Interviewer: The target is plasmid stabilization system protein ParE from Dyadobacter: MEVEIRPVVVSDLAIESLENIYTYGLETFSYASATLFIEELYVRINQLSVEYFHHPICRFVPTKTGIYRNLQHGKYLVVYRVKPERVEVLNIIHSSRSPSKIKATRKIKI

The starting antibody, numbered sequentially along each chain, is: VH: QVKLVQSGAEVKKPGASVKVSCKASGYTPFLYYVAWVRQAPGQGLEWIGEIHLINGKTNYAQKFQGRATMTADTSTSTVYMELSSLRSEDTAVYYCARWNYLNRVLRVWGQGTTVTVSS VL: DIQMTQSPSSLSASVGDRVTITCQASQDIYGYLNWYQQKPGKAPKLLIYYTDSLRSGVPSRFSGSGSGTDYTFTISSLQPEDIATYYCQQGYSKPYTFGGGTKVEIK

Designer: All structures and outcomes here come from computer prediction, not from measurement.

Interviewer: What does heavy R98G do, in CDR-H3?

Designer: It ranks about the same. The starting antibody has no reliable placement on the target, and the glycine makes no consistent contact, so we keep the starting sequence.

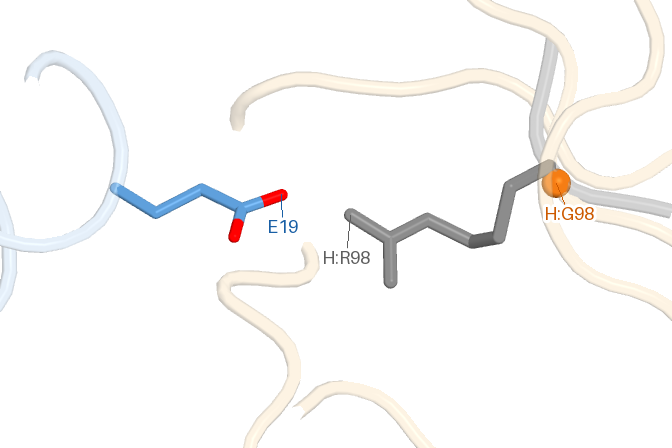
Heavy R98G near target E19, with the old side chain in gray, the new in orange and the target in blue. Each close-up shows one of several predicted models, with close polar atoms joined by dashes; the discussion ignores those that don't recur across predictions.

Interviewer: And heavy L102I, in the same loop?

Designer: That variant ranks worse and is dropped. Neither version settles into a dependable position, so contacts cannot tell us why.

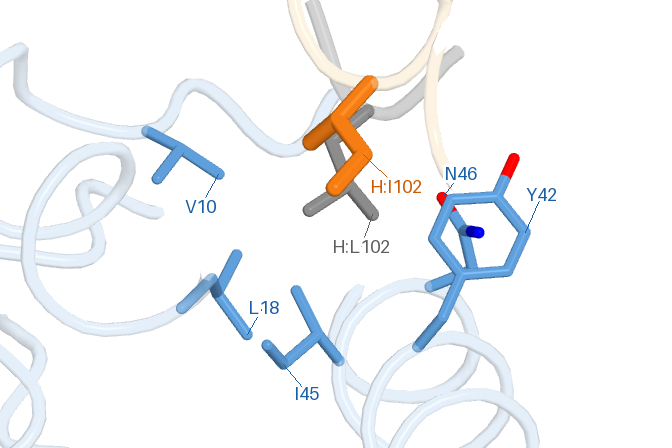
Heavy L102I with target V10, L18, Y42, I45 and N46.

Interviewer: What about heavy N100Q, also in CDR-H3?

Designer: It is predicted to improve binding and becomes the working design. Where the placement was uncertain, the glutamine now rests against target I15. Its extra methylene may provide the reach to meet that hydrophobic helix residue.

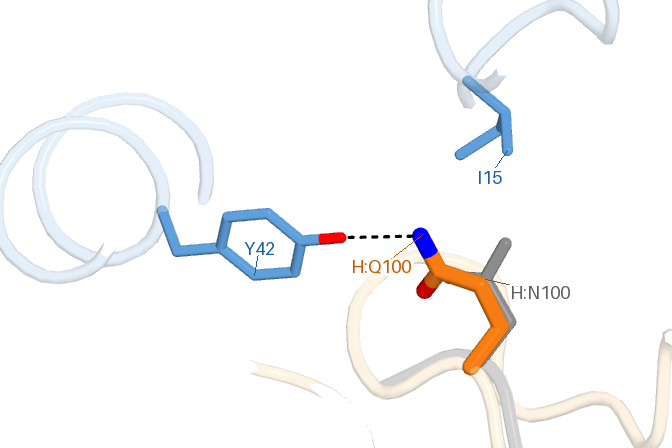
Heavy N100Q with target I15 and Y42.

Interviewer: Suppose heavy R98H and R107G go in together.

Designer: The ranking hardly moves, and neither is kept. Heavy R98 loses a salt bridge to target E19, and heavy R107 loses one to target D12 along with its packing on I15. Neither replacement holds a contact, but light R55 now pairs with D12, which may compensate.

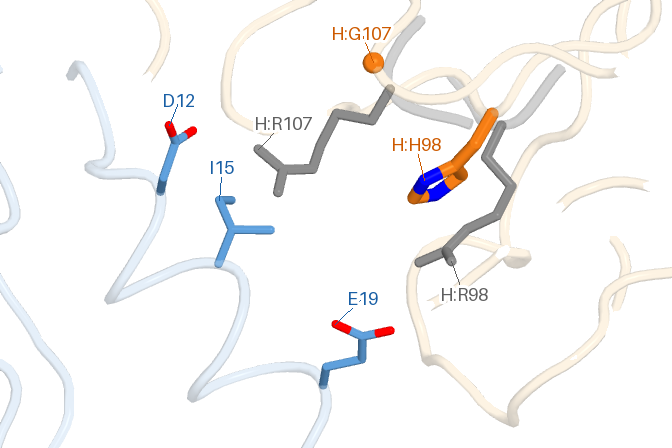
Heavy R98H and R107G with target D12, I15 and E19.

Interviewer: How does heavy Y33E fare, in CDR-H1?

Designer: Predicted affinity is higher, and it joins the working design. Neither the tyrosine nor the glutamate stays in touch with the target, so the contacts leave this gain unexplained.

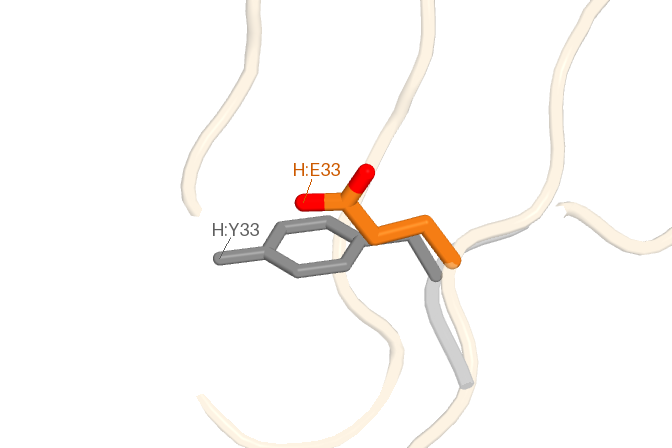
Heavy Y33E, with no target residue close enough to draw.

Interviewer: Back in CDR-H3, what happens with heavy N103S?

Designer: It ranks far worse, so the asparagine stays. Heavy N103 hydrogen-bonds to the backbone of target V10, on a strand, and packs against that residue. With serine, the antibody no longer docks reliably. The shorter side chain probably cannot reach this anchor.

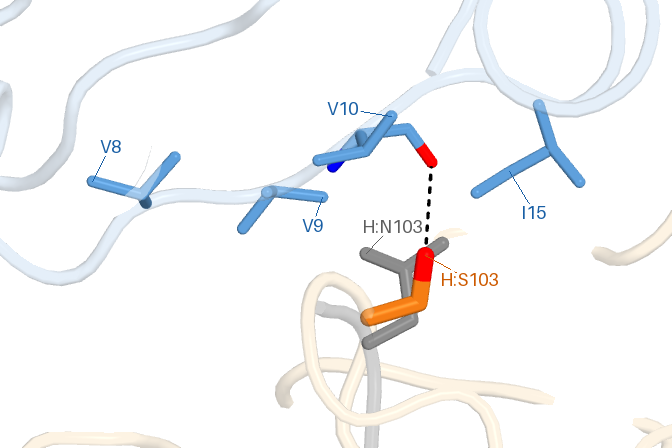
Heavy N103S with target V8, V9, V10 and I15.

Interviewer: And heavy R107L?

Designer: It is predicted to be harmless, but brings no gain and is set aside. Leucine gives up the salt bridge to target D12 and only grazes I15. Meanwhile light R55 moves against D12 and heavy T28 against target Y22, perhaps offsetting the loss.

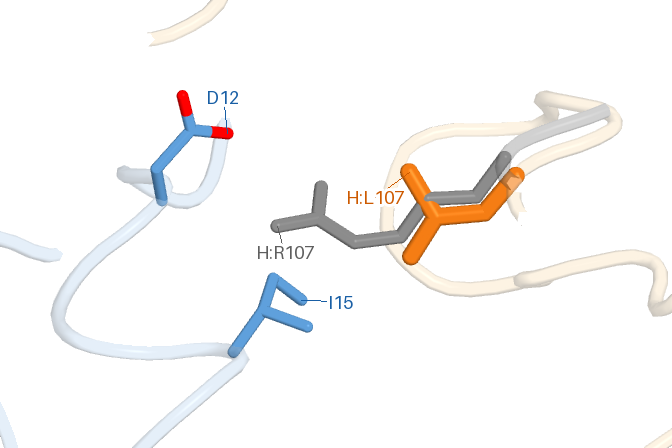
Heavy R107L with target D12 and I15.

Interviewer: What comes of pairing heavy Y27Q with Y32L in CDR-H1?

Designer: The pair ranks level with the working design and is not adopted. Heavy Y27 only brushes target T23, so little is lost when glutamine makes no lasting contact. Leucine at heavy 32 lies against target Y42 as the tyrosine does, suggesting that this contact needs no aromatic ring.

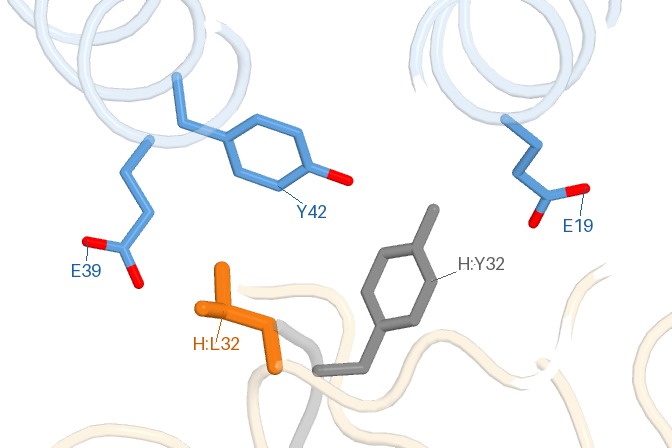
Heavy Y32L with target E19, E39 and Y42.

Interviewer: How about heavy F30E together with I54V, in CDR-H2?

Designer: Together they are predicted to boost binding, and both are carried forward. Heavy 30 shifts from target Y22 to target Y31. At heavy 54, isoleucine skims target Y31, T35 and E39, while valine skims only Y31. Heavy Y32 also leaves target Y42. CDR-H1 may be settling differently along the helices, but neither mutation can be credited alone.

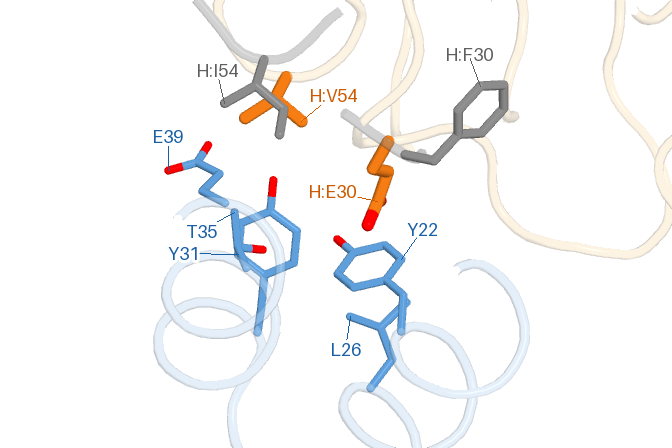
Heavy F30E and I54V with target Y22, L26, Y31, T35 and E39.

Interviewer: What does heavy L31I do next door?

Designer: Predicted affinity is essentially unchanged, and we keep leucine. It nestles against target Y22, I38 and E39, whereas isoleucine maintains no contact. Apparently that packing is dispensable.

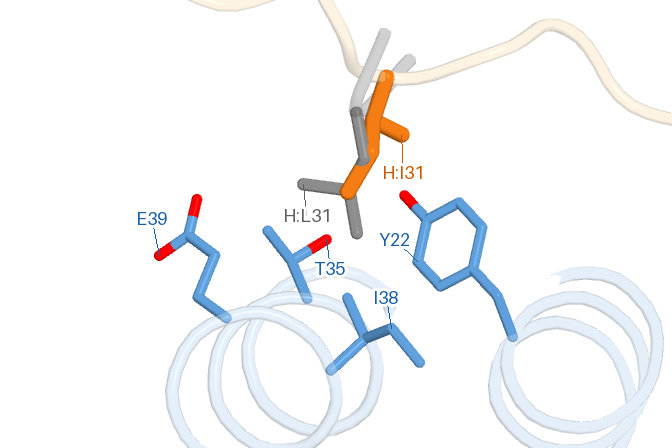
Heavy L31I with target Y22, T35, I38 and E39.

Interviewer: And heavy Q100K?

Designer: It is predicted to impair binding severely and is rejected. Glutamine sits on target I15, but lysine leaves the complex without a trustworthy arrangement. A charge may be costly against that hydrophobic surface. Since asparagine also does worse, the site seems to need both length and neutrality.

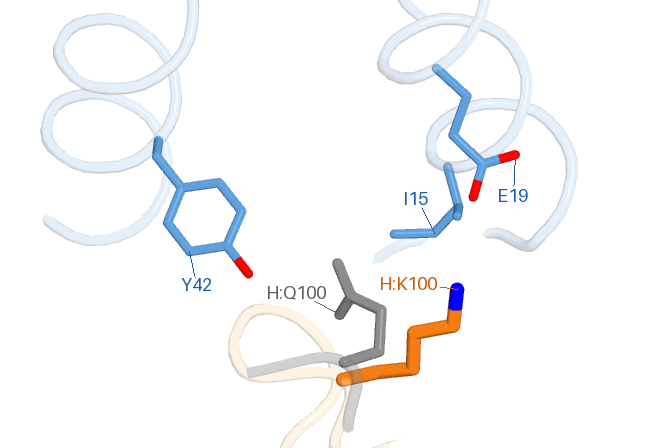
Heavy Q100K with target I15, E19 and Y42.

Interviewer: What if the charge is reversed with heavy E30R?

Designer: The variant ranks worse, so glutamate remains. Arginine leans on target Y22, as the original phenylalanine did, instead of target Y31. A bulky side chain may seat the loop less well, although the contacts cannot separate size from charge.

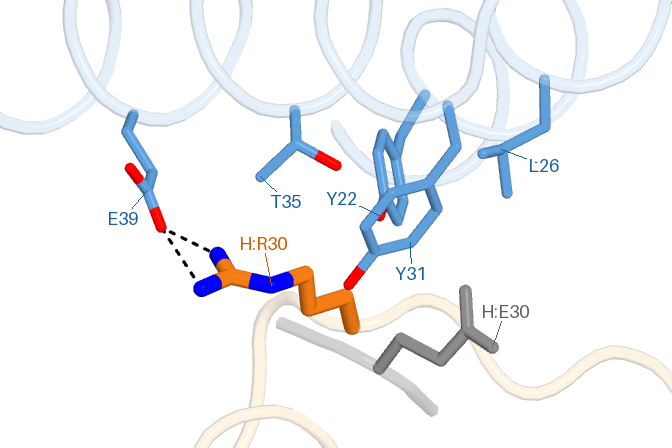
Heavy E30R with target Y22, L26, Y31, T35 and E39.

Interviewer: How does heavy R107H compare?

Designer: It ranks about equal and is not kept. Histidine loses the salt bridge to target D12 and the packing on I15, and makes only glancing contact with E19. With the glycine and leucine variants, this suggests the arginine matters less than its contacts imply.

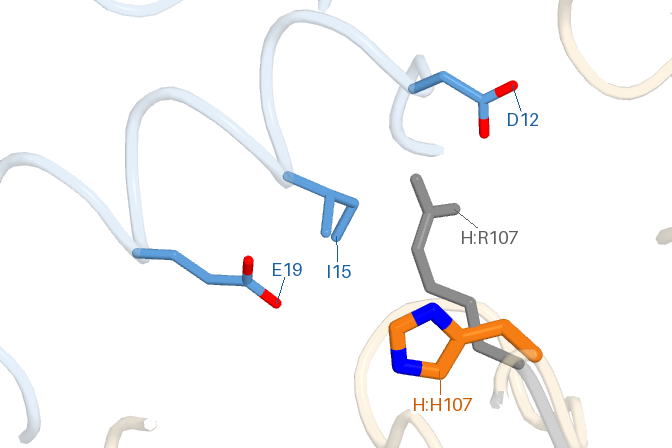
Heavy R107H with target D12, I15 and E19.

Interviewer: What about heavy Y101P, within CDR-H3?

Designer: Proline is predicted to be helpful and enters the working design. Like the tyrosine, it packs against target Y42. In addition, heavy Q100 now hydrogen-bonds to Y42, and heavy P29 meets target E19. Proline restricts the backbone, so it may hold the loop in a shape that positions the neighboring glutamine well.

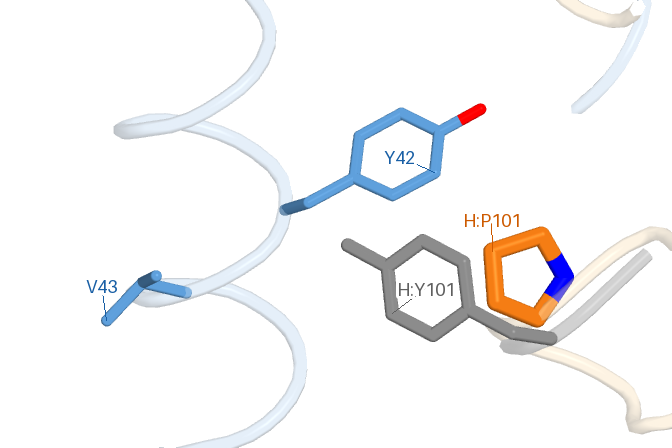
Heavy Y101P with target Y42 and V43.

Interviewer: And light S53T, in CDR-L2?

Designer: It makes no real difference to the ranking, so serine stays. Threonine preserves the contact with target I110 and adds a hydrogen bond to R86. Heavy Y32 gains packing and a hydrogen bond with target Y42, while heavy P29 loses E19. New hydrogen bonds do not guarantee a net gain.

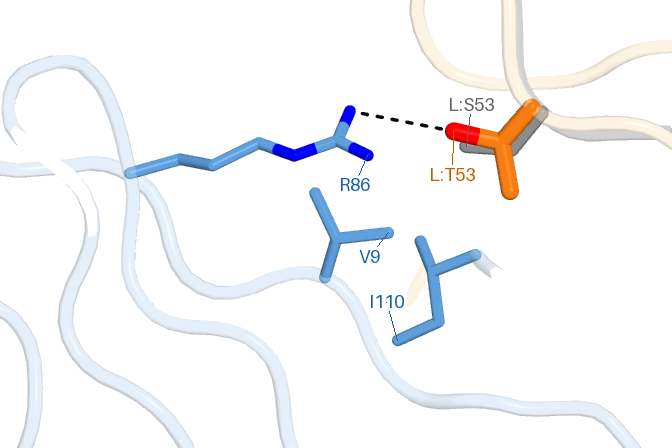
Light S53T with target V9, R86 and I110.

Interviewer: What happens with heavy Y32S?

Designer: The predicted effect on binding is neutral, and tyrosine is retained. Its ring lies against target Y22 and it hydrogen-bonds there too. Serine does neither, and heavy P29 slips off target E19. The contacts do not explain why these losses are tolerated.

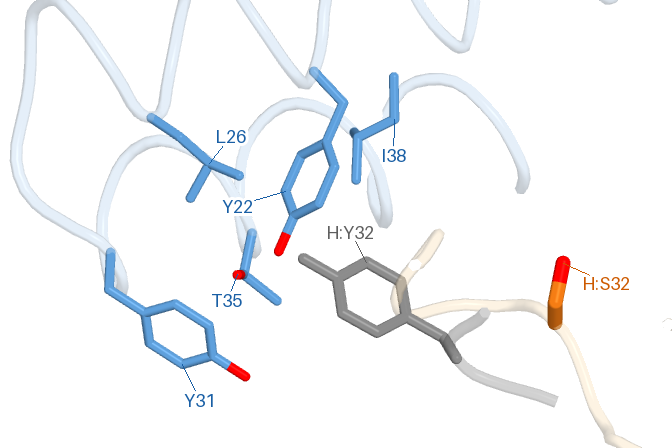
Heavy Y32S with target Y22, L26, Y31, T35 and I38.

Interviewer: Which design comes out best overall?

Designer: The one carrying heavy F30E, Y33E, I54V, N100Q and Y101P. It ranks far better than the start and has a confidently predicted interface. Its sequence is: VH: QVKLVQSGAEVKKPGASVKVSCKASGYTPELYEVAWVRQAPGQGLEWIGEIHLVNGKTNYAQKFQGRATMTADTSTSTVYMELSSLRSEDTAVYYCARWQPLNRVLRVWGQGTTVTVSS VL: DIQMTQSPSSLSASVGDRVTITCQASQDIYGYLNWYQQKPGKAPKLLIYYTDSLRSGVPSRFSGSGSGTDYTFTISSLQPEDIATYYCQQGYSKPYTFGGGTKVEIK

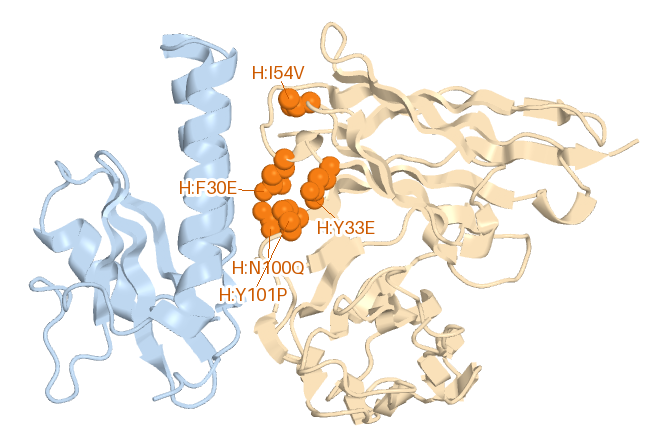
The whole final complex, with the target pale blue, the antibody pale orange and the mutated side chains as orange spheres.

Interviewer: So what does this target want from a binder?

Designer: The predictions favor an interface centered on CDR-H3. Heavy 100 wants a neutral amide long enough to pack on target I15 and hydrogen-bond to Y42. Heavy 101 favors proline against Y42, leucine at heavy 102 fits the hydrophobic patch of target V10, Y42 and I45, and heavy 103 wants asparagine for the V10 backbone.

CDR-H1 covers target E19, Y22, T23 and L26. Glutamate is favored over tyrosine at heavy 33, and over arginine at heavy 30, even though heavy E30 ends up near the like-charged target E19. Heavy 31, 32 and 107 tolerate the substitutions tried.

On the light chain, Y49 and Y50 lie on target V9, D52 forms a salt bridge with target R86, S53 touches target I110, and S56 hydrogen-bonds to target D12. Of these, only light 53 is varied, so the needs of the others remain open.

Above all, the predictions argue against lysine at heavy 100 and serine at heavy 103, and they also disfavor isoleucine at heavy 102 and arginine at heavy 30.